# Fitting a nanobody to a GNAT acetyltransferase

How does a binder cover a surface where oily and polar groups sit side by side? This site on a GNAT-family acetyltransferase from Limosilactobacillus mixes aromatic rings and aliphatic patches with charged side chains and exposed backbone. Burying the former tends to strip water from the latter, which then need new partners.

Target sequence: MLSFRRATPNDLPRIVTIYNSAVPSHDITDDEMPITVDSRQEWLNHFNDRFPIWVVISDSTIIGWCSLGQFYPHQAYQFSAEISIYLASDTQGRGYGKQILNFIDQQITDNLDIKTVIAYVYENNLPSQKLFQKCGYQQCGVLPQISIIDGELRTLKIFVKHFNL

Starting nanobody: QVQLQESGGGLVQAGGSLRLSCAASGTDFSVYLMGWYRQAPGKERELVAGIRSNGLLVYADSVKGRFTISRDNAKNTVYLQMNSLKPEDTAVYYCAVIVKSPYAEHALLAYWGQGTQVTVSS

Co-folded model of the target and the binder:
């Protein structure tokens, strides 16, 4: 059984560990070296009650984190969020992704003023694409060959889901 | 609003050279990538070359060693020097500016130029 709570600054070391271990784009599409706890203090401060970040807990252990980050800091995107879901590598394949997406959907429906949620998924990540599609997301775009991972150009797909319309 | 002005296309014989330029204006966030994509009739748009905000240069395998991308930061302009051109390089070349929200994981927005034709005759 997964539980969720808002992330606090004390969670940041674990958040960074999970991010660095689980994100394939981390090696190539990132403009910087792998992230550090210090480099993410300011990043954490930009989440709030309207655009939250949560830790994902199983058996009293933080096994992941998820967020609805402000899509773009401009008035035109004030109701739009980018969804992020990260799980520790040893917890993948257990159906947790769907549970996290269901939790986020419920938060949006009940508690948040967000109308558009956008997910970015690499073209070769078929499990994540299928997960988002099962949860009501639709592909709305593509960024061809936007990144390099392990010396290979990778295409990023864009998925969207609308709420409270 | 991001504005893009492309120039430098045209007709050239195989083995020849062209230099494309793209001036960008109106960005209010960090540019993630500036560069060039191309699209031949009936084919998908593909990356040719790009400059990442950290200075990393990206090239398609088909153009490595022949094409060179560079940037003039003072003019916010990116250049593509295309040498040893082949008929297979014939395409519409699109300037691309991709911006990233500083607080989001990806949140990439792509702006495309109108395209400039490059034709390489044998």
């Amino acid at each position: 059984m997964l539980s969720f709570r808002r992330a606090t600054p004390n969670d940041l070391p674990r958040i960074v560990t999970i991010y660095n271990s689980a994100v394939p784009s981390h090696d190539i599409t990132d403009d910087e070296m792998p992230i550090t706890v210090d480099s993410r203090q300011e990043w954490l401060n930009h989440f709030n009650d309207r655009f939250p970040i949560w830790v994902v807990i199983s058996d009293s252990t933080i096994i992941g984190w998820c967020s609805l980050g402000q899509f773009y800091p401009h008035q035109a995107y004030q109701f739009s969020a980018e969804i992020s879901i990260y799980l520790a590598s040893d917890t993948q394949g257990r159906g947790y992704g769907k549970q996290i997406l269901n939790f986020i959907d419920q938060q949006i429906t009940d508690n948040l003023d967000i109308k558009t949620v956008i997910a970015y998924v690499y073209e070769n990540n078929l499990p994540s694409q299928k997960l988002f599609q099962k949860c009501g997301y639709q592909q709305c775009g593509v960024l061809p060959q936007i990144s390099i991972i392990d010396g290979e150009l990778r295409t990023l797909k864009i998925f969207v889901k609308h709420f409270n319309l | 609003q991001v504005q893009l002005q492309e120039s430098g296309g045209g007709l050239v014989q195989a083995g020849g050279s062209l230099r494309l330029s793209c001036a960008a204006s109106g960005t209010d966030f960090s540019v993630y990538l500036m560069g060039w994509y191309r699209q031949a009739p009936g084919k998908e748009r593909e990356l040719v070359a790009g400059i990442r905000s950290n200075g990393l240069l990206v090239y398609a395998d088909s153009v490595k060693g022949r094409f060179t991308i560079s940037r003039d930061n003072a003019k916010n302009t990116v250049y593509l020097q295309m040498n040893s051109l082949k008929p297979e390089d014939t395409a519409v070349y699109y300037c691309a500016v991709i911006v990233k929200s500083p607080y989001a994981e990806h949140a990439l927005l792509a702006y495309w130029g109108q395209g400039t034709q490059v034709t390489v005759s044998s």

None of these nanobodies has been made or assayed, so every structure and outcome is a computed prediction. Each variant is built on the baseline, the best design so far, and compared with it. Substitutions are always in the binder, whose recognition loops are CDR1, CDR2 and CDR3. Numbering runs sequentially along each chain, without an antibody scheme.

## 1. Lys100Asp

Lys100 in CDR3 only grazes target Tyr72. Reversing its charge is predicted to be very damaging, leaving no reliable binding pose. So faint a contact does not explain the loss.

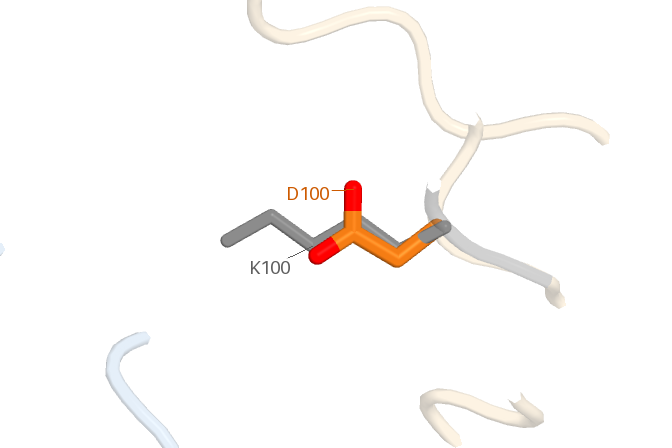
Lys100Asp is overlaid on the earlier pose, old side chain gray and new orange, with no target residue (blue in other close-ups) near enough to draw. These views use one predicted model apiece and draw its polar contacts as dashes; the text counts only contacts that most of the models share.

## 2. Ile98Pro

Ile98 in CDR3 rests against target Ile146. With proline, the modelled interface deteriorates sharply, and the nanobody cannot be placed with confidence. Proline restricts the backbone and removes its amide hydrogen, so it may distort the loop as well as disturb a hydrophobic contact.

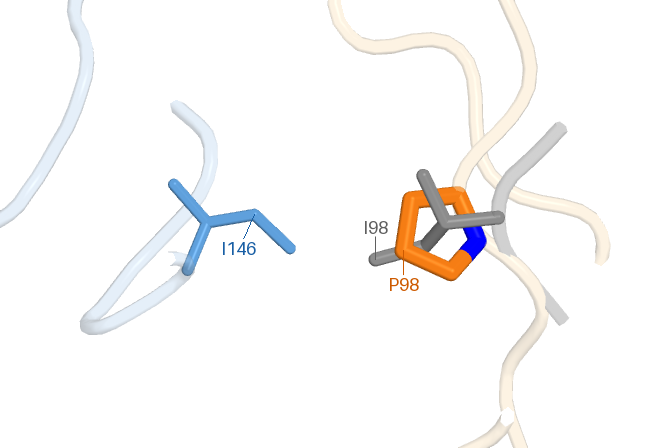
Ile98Pro is overlaid on the earlier pose beside target Ile146.

## 3. Tyr103Ala

Tyr103 in CDR3 hydrogen-bonds to target His46 and lies against both it and Pro73. Trimming it to alanine is predicted to be very harmful. No dependable pose emerges, plausibly because a methyl group cannot span the space the ring fills.

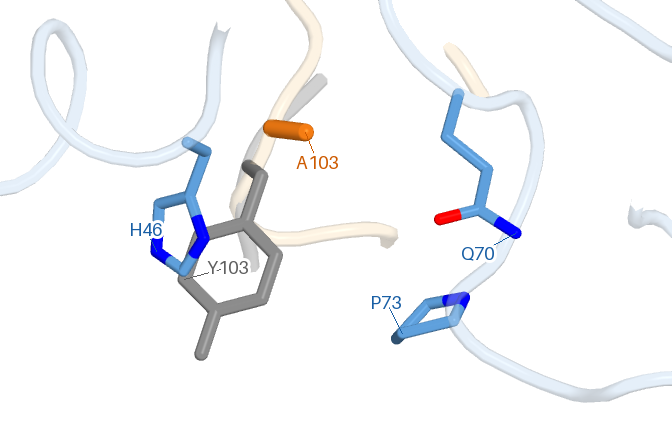
Tyr103Ala is shown with target His46, Gln70 and Pro73.

## 4. Ala104Tyr

Ala104 in CDR3 lightly brushes target Gln70 and Glu82. Tyrosine here is predicted to be severely damaging, and the binding geometry becomes uncertain. There may simply be no room for a ring.

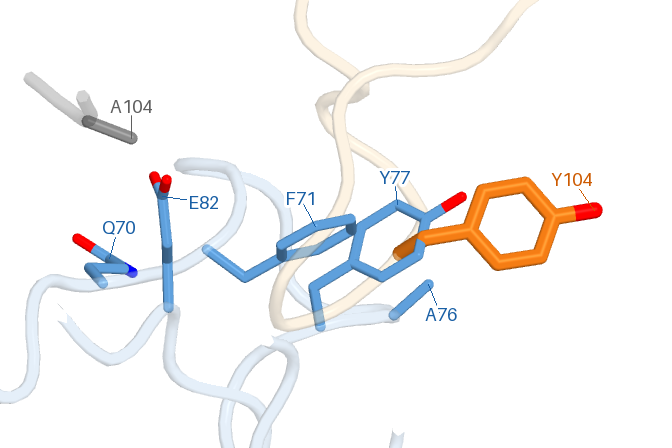
Ala104Tyr is overlaid on the earlier pose near target Gln70, Phe71, Tyr77 and Glu82.

## 5. Ile98Leu/Ala104Arg

This variant alters both Ile98, which contacts target Ile146, and Ala104, near target Gln70 and Glu82. The modelled interface deteriorates greatly, with no trustworthy pose. Crowding at position 104 would fit the tyrosine result, but the leucine could also contribute.

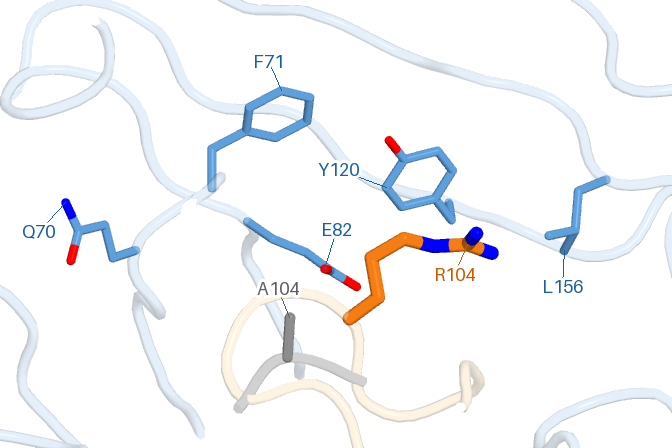
Ala104Arg is shown with target Gln70, Phe71, Glu82, Tyr120 and Leu156.

## 6. Asp28Glu/Leu109Lys

Asp28 in CDR1 scarcely reaches target Tyr72, while Leu109 in CDR3 nestles against target Phe71 and Tyr72. The pair is predicted to be very harmful and yields no convincing complex. Placing a charge in an aromatic patch is a likely cost, though the effects cannot be separated.

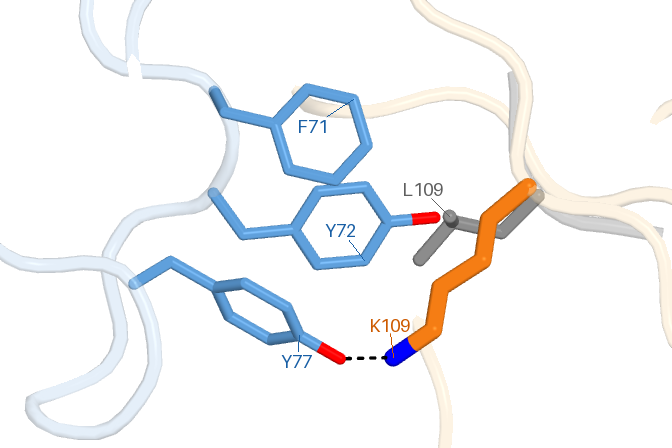
Leu109Lys appears beside target Phe71, Tyr72 and Tyr77.

## 7. Val31Thr

Val31 in CDR1 has no persistent target contact. Threonine is predicted to be tolerated, without a gain, so the baseline keeps valine. The new side chain also finds no steady partner. Elsewhere, binder Glu105 trades hydrogen bonds to target Tyr19 and Tyr86 for a salt bridge with Arg40, perhaps an even exchange.

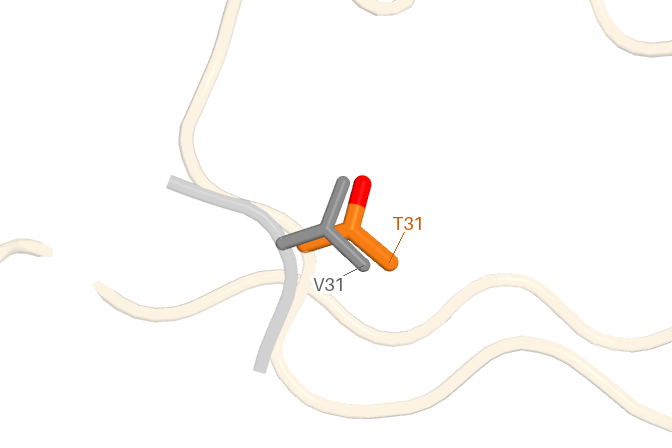
Val31Thr is shown with no target residue close enough to draw.

## 8. Leu109Phe

Leu109, against target Phe71 and Tyr72, now changes alone. Phenylalanine is predicted to be harmful, and the pose is unreliable. Hydrophobicity alone seems insufficient: a branched leucine may fit between these rings better than another rigid ring does.

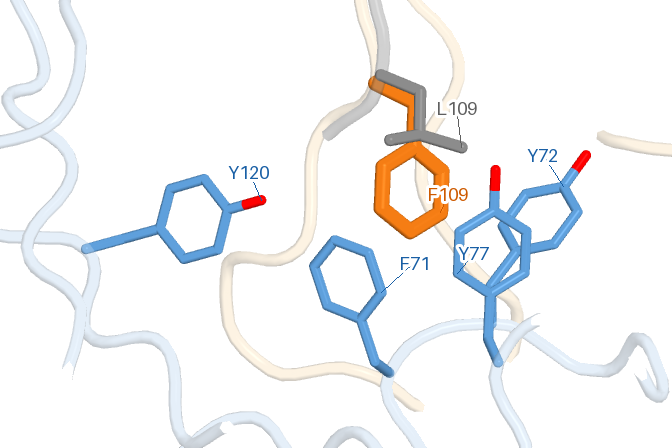
Leu109Phe is shown among target Phe71, Tyr72, Tyr77 and Tyr120.

## 9. Arg52Tyr

Arg52 in CDR2 leans on target Thr29. Tyrosine is predicted to be advantageous and enters the baseline. It lies against target Ile146 and Ile148 and hydrogen-bonds to the Ile146 backbone, while binder Glu105 gains a salt bridge with target Arg40. A ring tipped with a hydroxyl probably suits this mix of oily side chains and polar backbone.

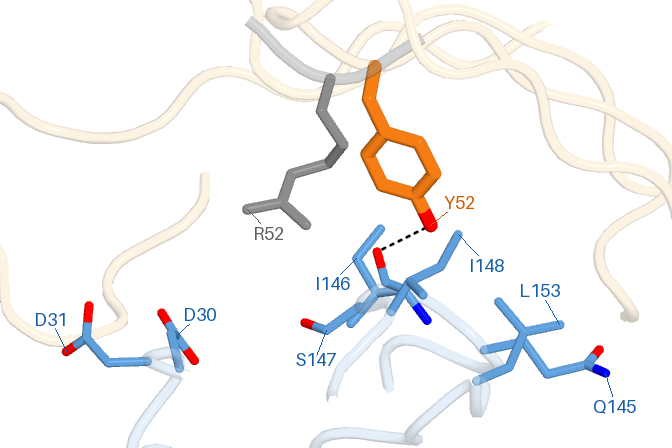
Arg52Tyr appears with target residues including Asp31, Ile146, Ser147 and Ile148.

## 10. Phe29Asp

Phe29 in CDR1 sits against target Tyr72. With aspartate, the modelled interface improves, and the substitution is carried forward. Asp29 has no steady contact here, but neighbouring binder Ser30 gains a hydrogen bond to target Tyr72. The benefit may be indirect, through the way the loop settles.

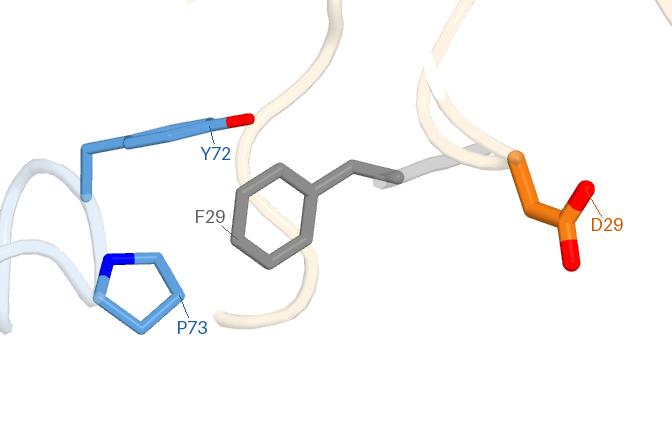
Phe29Asp is shown near target Tyr72 and Pro73.

## 11. Ser101Ile

Ser101 in CDR3 hydrogen-bonds to the backbone of target Phe71 and touches Tyr72. Isoleucine is predicted to be damaging. It contacts both aromatic residues but lacks a hydroxyl, suggesting that the extra packing does not repay the lost hydrogen bond.

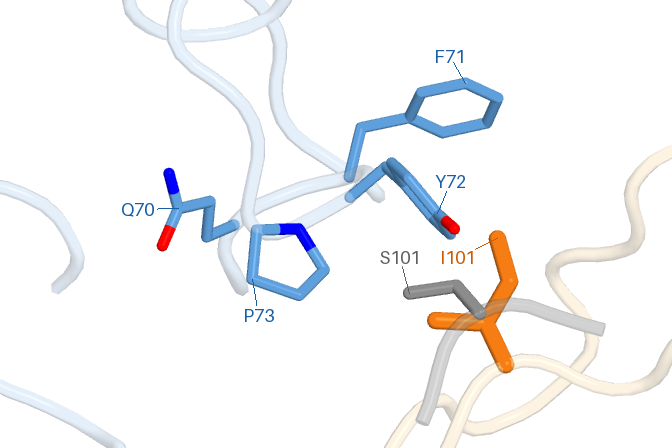
Ser101Ile appears alongside target Gln70, Phe71, Tyr72 and Pro73.

## 12. Tyr103Asp

In the current baseline, Tyr103 rests on target His46. The modelled interface deteriorates markedly with aspartate. Asp103 still touches His46 and even hydrogen-bonds to it, but binder Ser101 loses its bond to the target Phe71 backbone. As with alanine, a short side chain may support the loop poorly.

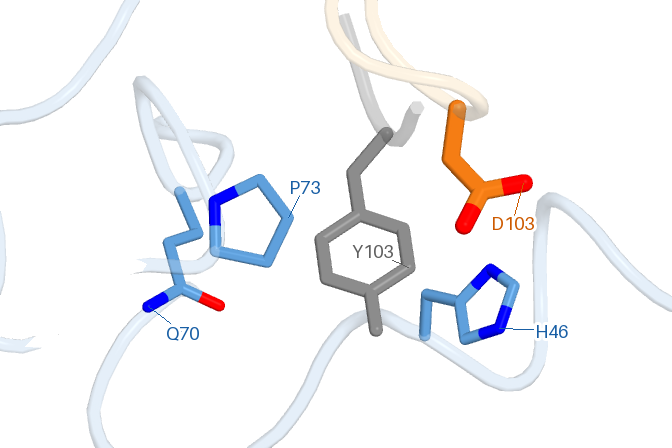
Tyr103Asp is shown with target His46, Gln70 and Pro73.

## 13. Tyr103Arg

The same tyrosine against target His46 now becomes arginine. This is predicted to be harmless but no better, so tyrosine stays. Arg103 both lies against His46 and hydrogen-bonds to it. Taken with alanine and aspartate, this suggests that reach and bulk matter more here than aromaticity.

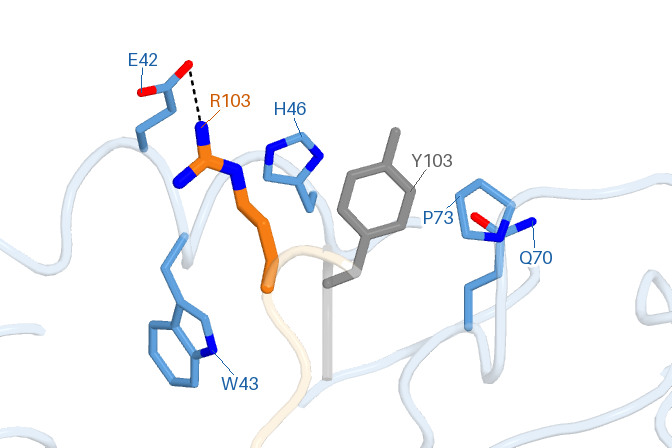
Tyr103Arg appears with target Glu42, Trp43, His46, Gln70 and Pro73.

## 14. His106Gln

His106 in CDR3 contacts target Tyr120 and Tyr122, hydrogen-bonds to the target Ile28 backbone, and bonds through its own backbone to target Glu82. Glutamine is predicted to be highly advantageous and joins the baseline.

Gln106 keeps only the Glu82 and Tyr120 contacts. However, binder Tyr32 gains hydrogen bonds to target Thr29 and Ser147, and binder Tyr52 now reaches Thr29. A flexible amide may let the other loops seat better, although the local contacts alone do not explain so large a gain.

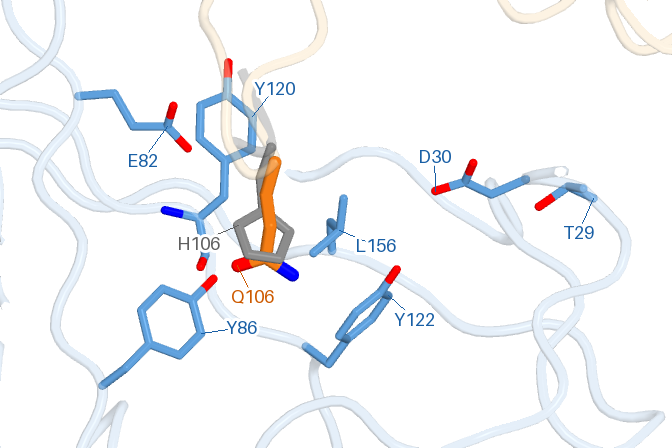
His106Gln is shown with target residues including Thr29, Glu82, Tyr120 and Tyr122.

## 15. Ala107Met

Ala107 in CDR3 is tucked among target Phe71, Glu82 and Tyr120, with its backbone bonded to Glu82. Methionine is predicted to be very harmful. It keeps that bond and reaches target Tyr72, but binder Ser101 loses its bond to target Phe71, and binder Pro102 leaves Tyr72. The longer chain probably displaces part of the loop.

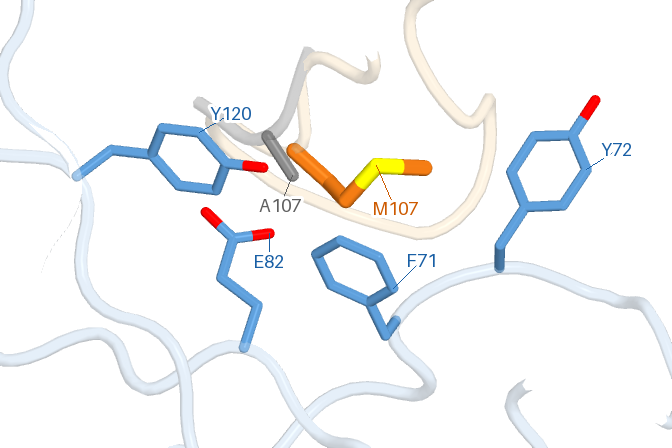
Ala107Met appears among target Phe71, Tyr72, Glu82 and Tyr120.

## 16. Asn54Trp

Asn54 in CDR2 hydrogen-bonds to target Asp31 and the Ile28 backbone. With tryptophan, the modelled interface deteriorates. Trp54 finds no lasting partner, and binder Tyr32 loses its bonds to target Thr29 and Ser147. A compact amide appears to suit this polar patch better than a bulky indole.

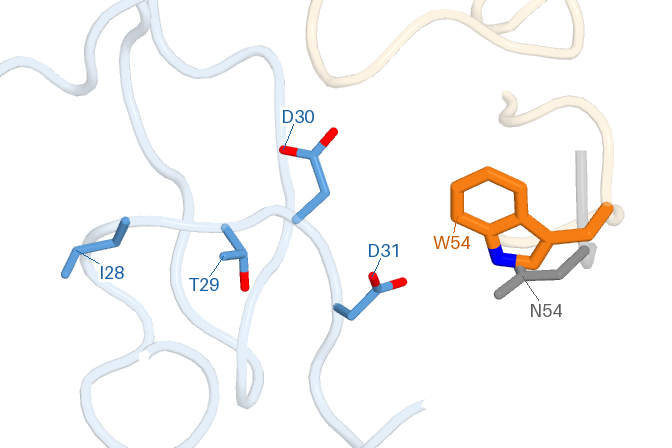
Asn54Trp is shown beside target Ile28, Thr29, Asp30 and Asp31.

## 17. Val31Ile/Val99Thr

Neither Val31 in CDR1 nor Val99 in CDR3 consistently touches the target. Together the substitutions are predicted to be helpful, and both are kept. Ile31 still has no steady contact, whereas Thr99 hydrogen-bonds to target Tyr72 through side chain and backbone. Binder Asp29 now contacts target Tyr72 and His74, hydrogen-bonding to the latter. Adding a hydroxyl within a valine-like shape is a plausible benefit, but neither substitution is tested alone.

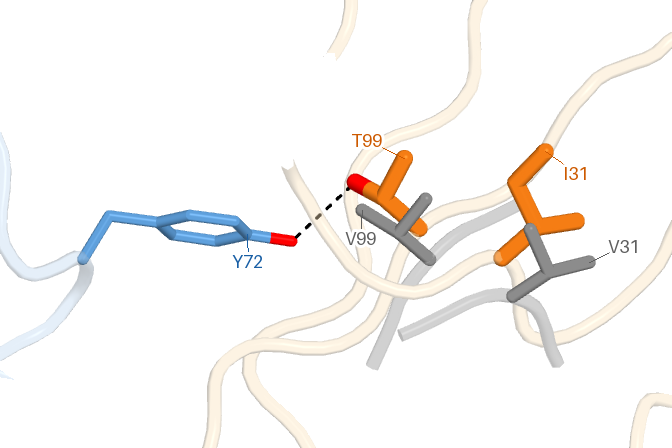
Val31Ile and Val99Thr are shown with target Tyr72.

## 18. Asp29Tyr/Gln106Asn

Asp29 engages target Tyr72 and His74, while Gln106 touches target Tyr120 and bonds through its backbone to Glu82. The combination is predicted to be damaging and is not kept. Tyr29 has no stable contact. Asn106 preserves glutamine's contacts, but binder Glu105 and Ala107 lose hydrogen bonds to target Tyr86 and Tyr72, respectively. Either substitution could be responsible.

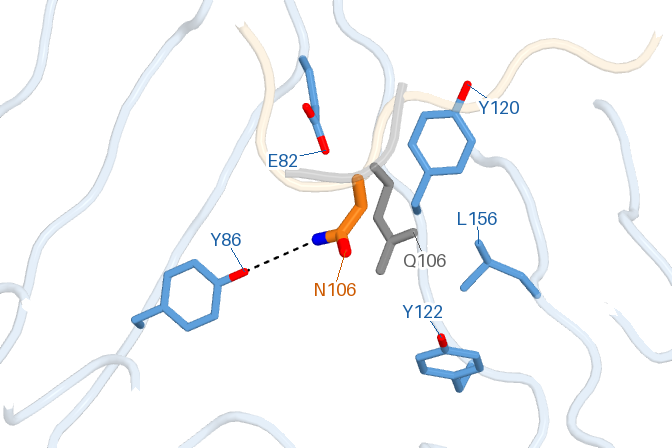
Gln106Asn appears with target Glu82, Tyr86, Tyr120, Tyr122 and Leu156.

## What this target wants from a binder

The best design is variant 17, carrying Phe29Asp/Val31Ile/Arg52Tyr/Val99Thr/His106Gln. Its interface is confidently modelled and predicted to be far better than the starting one.

Final sequence: QVQLQESGGGLVQAGGSLRLSCAASGTDDSIYLMGWYRQAPGKERELVAGIYSNGLLVYADSVKGRFTISRDNAKNTVYLQMNSLKPEDTAVYYCAVITKSPYAEQALLAYWGQGTQVTVSS

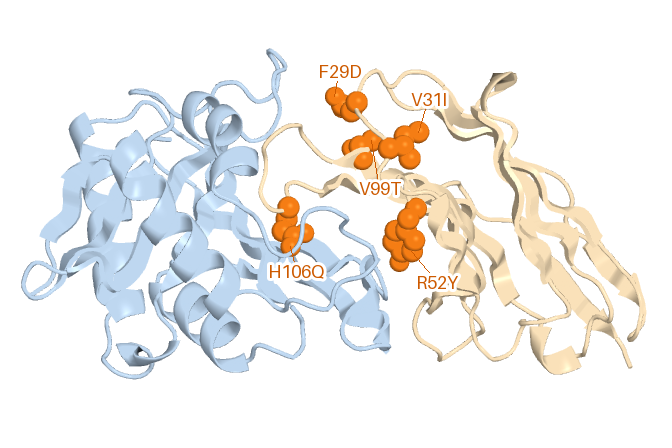
The whole final complex shows the target in pale blue and the binder in pale orange, with side chains that differ from the start as orange spheres.

The predictions favor a closely fitted CDR3. The backbone of binder residues 105 to 107 hydrogen-bonds to target Glu82, and that of binder Leu108 to target Tyr120. Binder Glu105, never varied, pairs with target Arg40 and bonds to Tyr19, Trp43 and Tyr86. Around this core, the models prefer a small hydroxyl at binder position 101, a long tyrosine or arginine at 103, alanines at 104 and 107, glutamine at 106, and leucine at 109 against the target's aromatic patch. Binder Thr99, introduced with Ile31, adds bonds to target Tyr72.

Along target Pro144 to Ile148, the favored design offers hydrophobic packing and hydrogen bonds from binder Tyr32, Tyr52, Val58 and Ile98, supported by framework Tyr37, Leu47 and Trp112. Small polar residues are preferred over aromatics at binder positions 29 and 54.

The predictions argue against bulk at binder positions 104 and 107, short side chains at 103, proline at 98, aspartate at 100 and phenylalanine at 109. They also discourage trading the hydrogen bonds of Ser101 or Asn54 for a larger, oilier side chain.